# A Minibinder Against TraL, Edit by Edit

We start with an 87-residue minibinder that lays a four-stranded sheet against the conjugal transfer protein TraL from Gammaproteobacteria.

The starting design: MITDEEIIEIAKEKLRELKEEYGADKTLYLLFKSNEEGTRNAMALFRKEEDEEYQRIYLFLIKVTRKEDGSYEIKVEELFSYERKIQ

The target: MKRKYFSIAVISLTLSIPAFAADQDDCAIWLCLPTGFPSGCSGAKSAFKNRIKHLRPPLPDLMSCVVDAPDGTMPNMDYQMGVVSYIPASQKCVKYEITGYGNTGPQYNCTQYEEIPAHYVDGPCIPSSYSSGTGPNGCTATHNYITVYQDGGVIGETYYWN

This is the structural model for those sequences.
């Protein structure tokens, strides 16, 4: 009969503090980040930025956010982080006109441009000013990314920031 | 107060209804501790493959509030949806 008194002190102290100090906004990062933090996700976006600023893992421990799995199975979620090179928007000439003739043949001028949108290329941006610079041509910055997975499949979109 | 067992059962039933209504092939959800007594939240991401190239992503918020008479109020909000190419 004396062993029943130990259960009260241990359970009430351990369950109420660590798992749910990460509030709803932290846990929502798991679903909001793959969507790009739409307007209903502003709290989660702020929590994500705060985690990055304080050098904490960008997402909280999943099990601290899930009480029970649907249908008795646990969610199998993970994420990967890495870096990419940012290539800013540019233009490509797509139409030429002859403006004259020189000794080596016709001379051309561009009369129409096509926009090339900003995009990412795998790997860090290594400026060509370094002697061993082999970064992607035209890159200006290295950005971070996170991709969220469920059961080994990508969910949502890869999120880029910096 | 809504117990963990209660919110799980309510959320599962509602999410099953939404998944069938939207024709989604995958659902992921998280349960959250509410800031308000008697209210619990479930956030769900629904994924529906349109074909081999495209999928549609939905983000829902389900709020469950226990009223003083013991009944539940369930509010569903579609926060976001869009079509994207499968990677």
């Amino acid at each position: 009969m004396k062993r029943k008194y130990f259960s009260i002190a241990v359970i009430s102290l351990t369950l109420s503090i660590p798992a749910f100090a990460a509030d709803q906004d932290d846990c929502a990062i798991w679903l909001c980040l793959p969507t790009g933090f739409p307007s209903g996700c502003s709290g989660a976006k702020s929590a994500f930025k705060n985690r990055i600023k304080h050098l904490r893992p960008p997402l909280p421990d999943l099990m601290s956010c899930v009480v029970d799995a649907p249908d008795g199975t646990m969610p199998n979620m993970d994420y990967q982080m890495g870096v990419v090179s940012y290539i800013p928007a540019s233009q490509k000439c797509v139409k030429y006109e002859i403006t004259g003739y020189g000794n080596t043949g016709p001379q051309y001028n561009c009369t129409q441009y096509e926009e090339i949108p900003a995009h990412y290329v795998d790997g860090p941006c290594i400026p060509s000013s370094y002697s061993s610079g082999t970064g992607p041509n035209g890159c200006t910055a290295t950005h971070n990314y996170i991709t969220v997975y469920q059961d080994g499949g990508v969910i949502g979109e890869t999120y880029y920031w910096n | 107060m809504i117990t963990d067992e209660e919110i799980i059962e309510i959320a599962k039933e509602k999410l099953r209804e939404l998944k069938e209504e939207y024709g989604a092939d995958k659902t992921l959800y998280l349960l959250f501790k509410s800031n308000e007594e008697g209210t619990r939240n479930a956030m769900a991401l629904f994924r529906k493959e349109e074909d081999e190239e495209y999928q549609r992503i939905y983000l829902f918020l389900i709020k469950v509030t226990r009223k003083e008479d013991g009944s539940y109020e369930i509010k569903v909000e579609e926060l976001f949806s869009y079509e994207r190419k499968i990677q």

In the middle of the interface, the binder's Leu28, Leu30 and Met43 gather around Leu31 on a TraL helix. To one side, binder Lys12 and Tyr29 meet the target's Pro70. To the other, the fourth strand reaches the TraL loops bearing Pro38 and Glu157.

Each variant is made from the best design so far, the current lead, and compared with it. All the structures and outcomes we discuss come from computer models, and none has been checked in the laboratory.

## Across the face of the sheet

We begin with Leu28Arg/Leu59Val. Binder Leu28, on the first strand, rests against TraL's Leu31, Met77 and Gln150, while Leu59, on the third, touches target Thr35. The variant scores below the starting design. It has no reliable placement on the target, so we can only infer a cause: a charge may suit that largely greasy patch poorly, or valine may be too short.

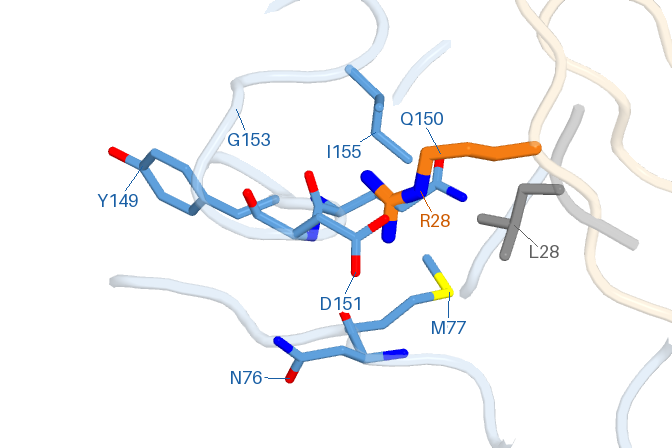
Leu28Arg is overlaid on the earlier pose near TraL's Met77 and Gln150, with the old side chain gray, the new one orange and target residues blue. These views use one predicted model apiece and draw its polar contacts as dashes; some don't hold up in repeat predictions, and the text doesn't count them.

Next comes Ser34Gly/Asn41Ser. The binder's loop residue Ser34 grazes TraL's Gln24, and Asn41, on the second strand, hydrogen-bonds to that same glutamine. The pair is expected to hurt, and the docking becomes uncertain. Serine may not span the distance that asparagine does, and glycine may loosen the loop.

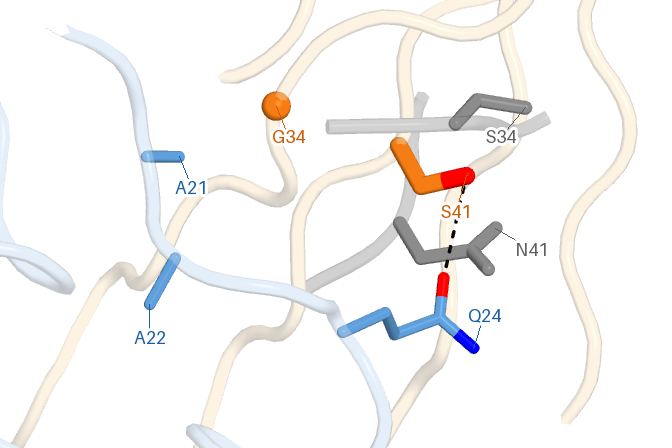
Ser34Gly/Asn41Ser appears beside target Ala21, Ala22 and Gln24.

Leu59Tyr changes only the third-strand leucine that lies against target Thr35. Predicted affinity decreases sharply, and no dependable pose emerges. Perhaps a long ring with a polar tip is more than this space can accommodate.

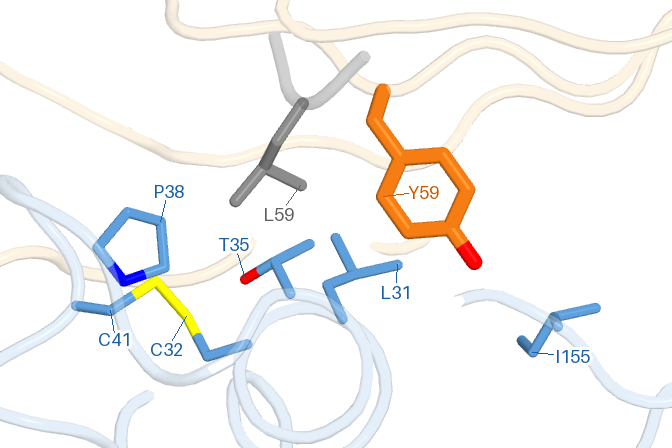
Leu59Tyr is shown among TraL's Leu31, Thr35 and Pro38.

Leu28Lys/Tyr82Trp replaces the leucine beside target Leu31 and Met77, along with a fourth-strand tyrosine that leans on and hydrogen-bonds to target Glu157. This variant underperforms in silico, leaving no trustworthy contacts to read. Both positive residues tried at binder position 28 accompany a loss, which suggests a preference for hydrocarbon there, although tryptophan also gives up the tyrosine's hydroxyl.

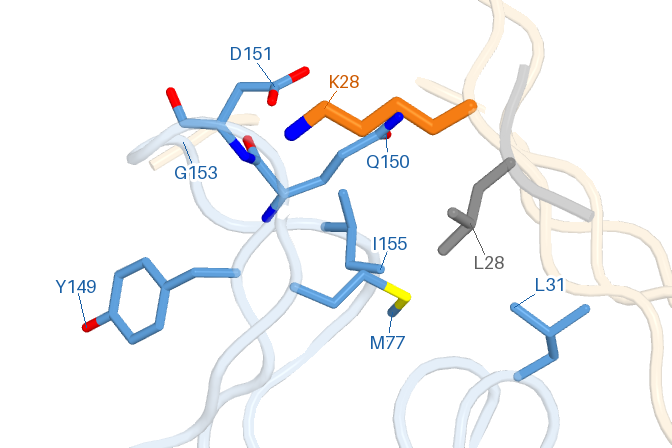
Leu28Lys is superimposed on the earlier pose, near target Leu31, Met77 and Gln150.

Now consider Phe32Gln/Arg84Glu. Phe32, in a binder loop, covers Gln24, Cys27 and Ala28 of the TraL helix. Binder Arg84, on the fourth strand, hydrogen-bonds to the backbone of target Gly156 and lies along Glu157. The combination is predicted to be damaging, and its placement is unresolved. Losing the aromatic cover could explain this, as could putting a negative charge beside the target's glutamate.

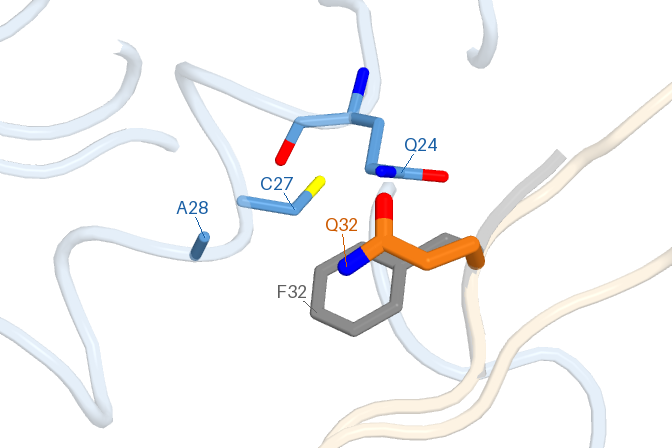
Phe32Gln, placed on the earlier pose, faces target Gln24, Cys27 and Ala28.

## The first strand and its neighbours

In Leu31Ile/Glu50Ile, we are editing the binder's own Leu31, a first-strand residue that only brushes TraL's Cys65, Val67 and Asp68. Glu50, on the binder's second strand, has no lasting contact with the target. The variant outperforms the starting design in silico and becomes the current lead.

The pose shifts, and Ile31 forms a backbone-to-backbone hydrogen bond with target Val67. Binder Leu30 trades target Trp30 for Val66, binder Leu45 picks up target Leu31 and Pro34, and binder Leu28 leaves target Gln150. Isoleucine's branching favors an extended backbone, which plausibly helps the strand pair with TraL. Ile50 still makes no steady contact, but we cannot exclude a contribution from it.

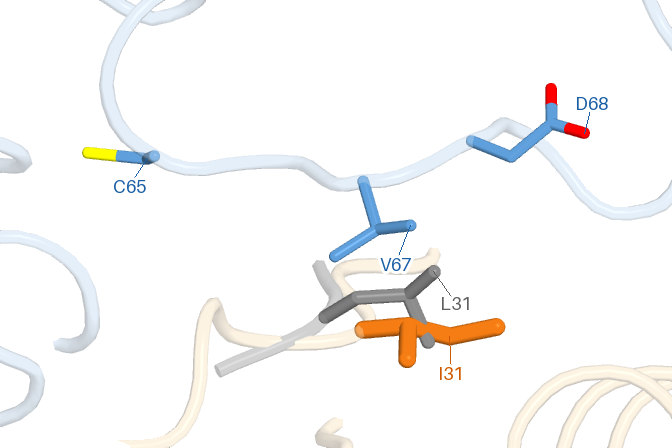
The binder's Leu31Ile edit sits beside target Cys65, Val67 and Asp68.

Next door, Leu30Tyr alters a side chain nestled among TraL's Leu31, Leu62 and Val66. It scores far below the current lead, with no convincing arrangement of the complex. This all-hydrocarbon pocket probably suits leucine better than a larger ring carrying a hydroxyl.

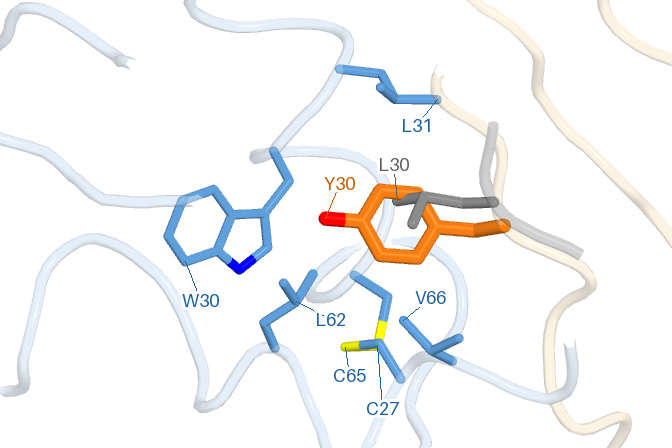
Leu30Tyr is drawn with TraL's Trp30, Leu31, Leu62 and Val66.

Tyr29Phe/Phe32Lys edits two binder rings, the first resting on target Pro70 and the second on the helix around target Ala28. Together they are predicted to be severely damaging, and the binder finds no settled position. Lysine on a mostly nonpolar patch is the more drastic chemical change, though the missing tyrosine hydroxyl may matter too.

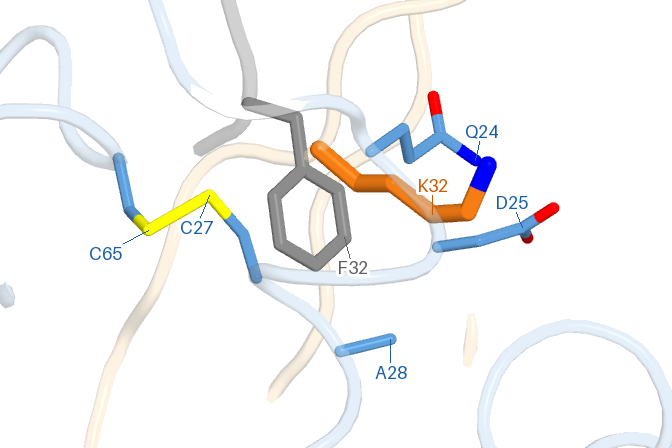
Phe32Lys is overlaid on the earlier pose by target Gln24, Asp25, Cys27 and Ala28.

Phe32Leu/Arg84Leu puts leucine in place of that same helix-covering ring and of the arginine lying against target Glu157. Predicted affinity falls steeply, and the new contacts cannot be assigned with confidence. All three replacements of Phe32 accompany losses, so its broad, flat shape may matter beyond simple greasiness. Each comes with another edit, however.

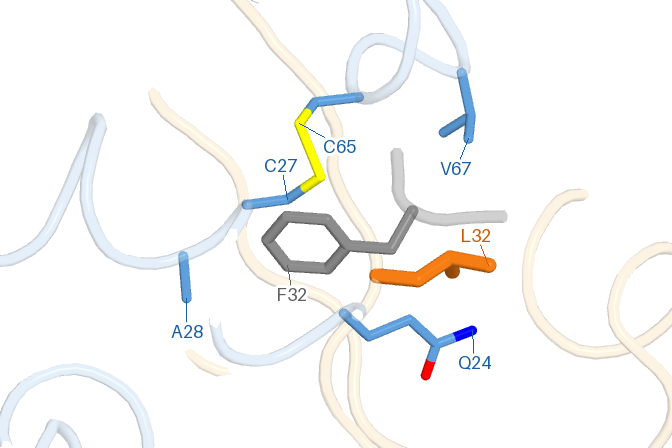
Phe32Leu appears with TraL's Gln24, Cys27 and Ala28.

With Ile31Leu/Asn41Arg, we restore leucine where the binder's backbone pairs with target Val67 and lengthen the residue that hydrogen-bonds to target Gln24. The variant scores below the current lead. In a shifted pose, both new residues touch their partners, but neither hydrogen bond survives. Binder Thr27, Leu30 and Leu45 also lose their respective links to target Gln150, Leu62 and Pro34. Either edit could be disturbing the alignment of the sheet.

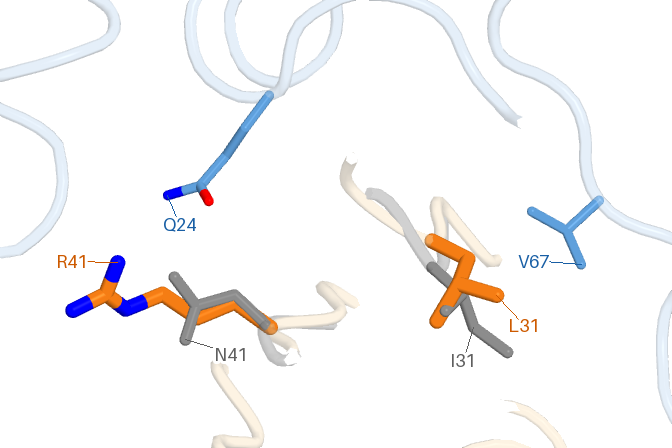
Ile31Leu/Asn41Arg is shown near target Val67 and Gln24, with the earlier binder laid onto the new pose.

## The flanks of the interface and beyond

Phe80Val takes us to the fourth strand, where the binder's ring lies on TraL's Thr35 and Pro38. This edit is predicted to be advantageous, and we carry it forward. Valine keeps only the Pro38 contact, while across the interface binder Lys33 gains packing against target Cys65. A compact, strand-favoring residue may let the sheet seat more comfortably, though the local contacts alone don't explain the gain.

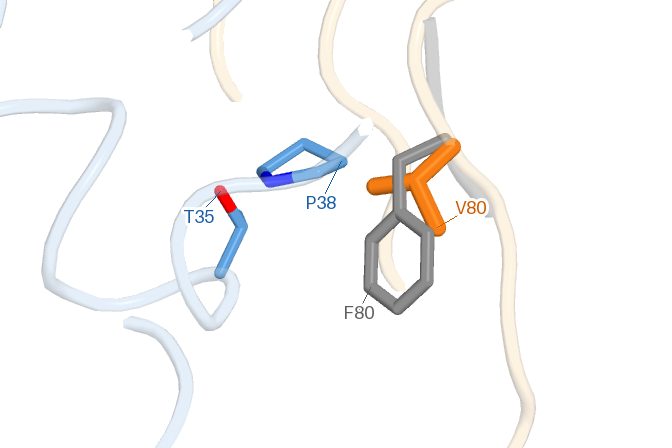
Phe80Val lies next to target Thr35 and Pro38.

Back on the first strand, Tyr29Glu/Leu30Tyr changes the ring on target Pro70 and the leucine among target Leu31, Leu62 and Val66. It underperforms the current lead in silico by a wide margin. Glu29 hardly reaches the proline, whereas Tyr30 keeps the leucine's partners. The hydrogen bonds from binder Arg16 to target Pro70 and from binder Ile31 to target Val67 disappear, as does binder Lys33's contact with target Ser64. So tyrosine can occupy the pocket, but perhaps at the expense of the neighbouring backbone pairing, and glutamate may add to the cost.

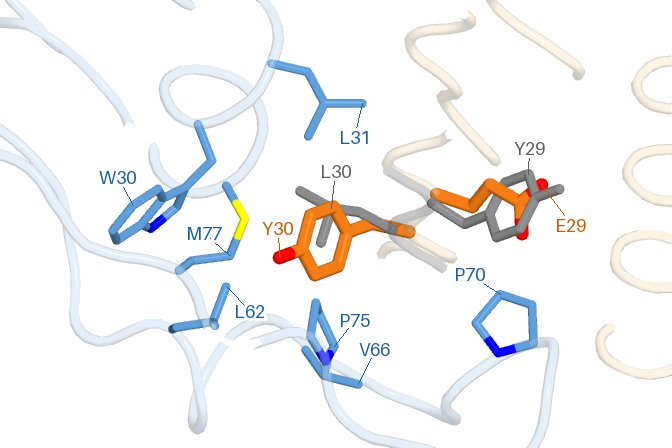
Tyr29Glu/Leu30Tyr is drawn among target Leu31, Leu62, Val66 and Pro70.

Lys33Phe/Leu79Val touches both flanks. The binder's loop residue Lys33 runs along TraL from Ser64 to Val67, hydrogen-bonds to the backbone of Met63 and pairs its own backbone with Cys65. Binder Leu79, on the fourth strand, covers target Gly40. The variant is expected to hurt badly and yields no credible pose. Phenylalanine lacks lysine's flexibility and polar tip, and valine may fall short of the glycine.

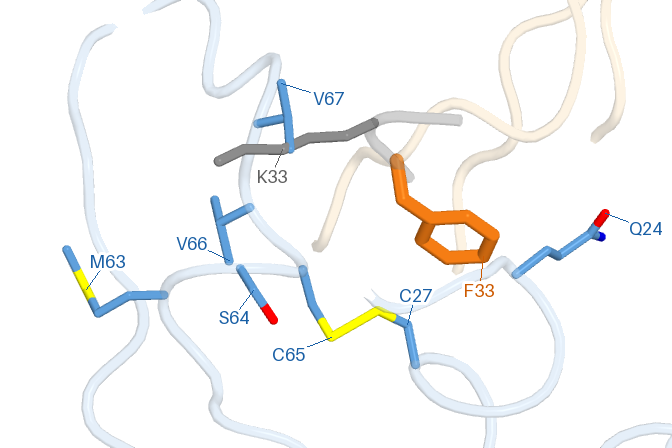
Lys33Phe appears alongside the TraL stretch from Met63 to Val67.

Lys33Met changes that same lysine alone, offering the target loop a similarly slender but uncharged chain. Predicted affinity decreases. Methionine leaves the loop and merely skims target Gln24. Binder Arg16 and Ile31 again lose their hydrogen bonds, and binder Leu30 parts from target Leu62. Both replacements fit the idea that lysine's amino group helps anchor this edge.

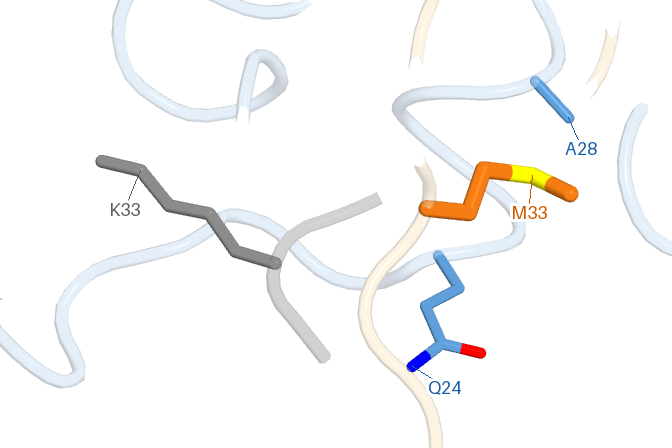
Lys33Met is shown near target Gln24 and Ala28, with the earlier binder superimposed on the new pose.

Ile2Leu/Gln55Glu edits the binder's N-terminal loop and third strand, at positions with no persistent target contact. The variant scores above the current lead and replaces it. Neither new residue engages TraL steadily, yet binder Arg47 gains hydrogen bonds to target Gln150 and the backbone of Val154. It also settles against target Ile155, which binder Leu45 releases. The effect is presumably indirect, and the contacts don't tell us how it arises.

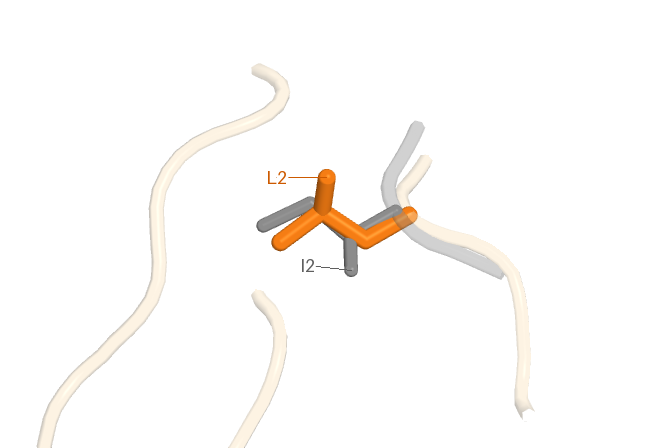
Ile2Leu is shown with the earlier binder laid onto the new pose and no target residue near enough to draw.

## The interface as a whole

That variant is the best of the series. It carries Ile2Leu/Leu31Ile/Glu50Ile/Gln55Glu/Phe80Val, scores far above the starting design and has a confidently predicted interface.

Its sequence: MLTDEEIIEIAKEKLRELKEEYGADKTLYLIFKSNEEGTRNAMALFRKEIDEEYERIYLFLIKVTRKEDGSYEIKVEELVSYERKIQ

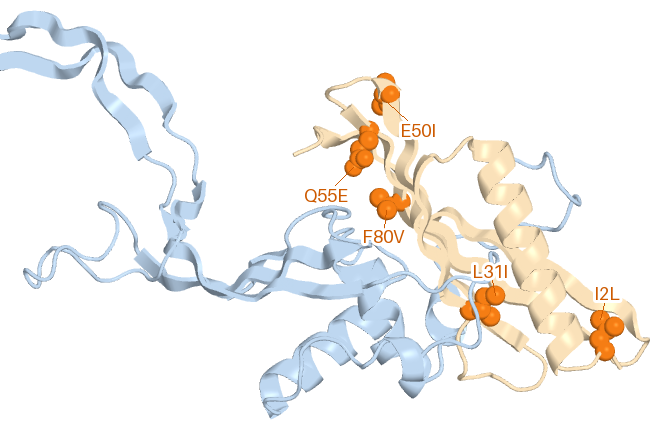
The final complex shows TraL in pale blue and the binder in pale orange, with side chains that differ from the start as orange spheres.

So what does TraL want from a binder? The predictions favor a hydrophobic centre, with binder Leu28, Leu30, Met43, Leu45 and Leu59 surrounding target Leu31, and the binder's Phe32 ring on the same helix. They favor backbone pairing with target Val67 and Cys65, supplied by a branched Ile31 and by Lys33 with its charged tip. On the binder's flanks, they favor Tyr29 against target Pro70 and a compact Val80 against target Pro38.

Polar side chains complete the modelled rim: binder Asn41 meets target Gln24, binder Arg47 meets target Gln150, and binder Lys12 and Arg84 form salt bridges with target Asp68 and Glu157, respectively.

The clearest things to avoid, each seen as a single edit, are tyrosine at binder position 30 or 59 and methionine at 33. With less certainty, because the edits come in pairs, the predictions also disfavor charges at binder positions 28 and 29, and giving up Phe32, Asn41 or Arg84.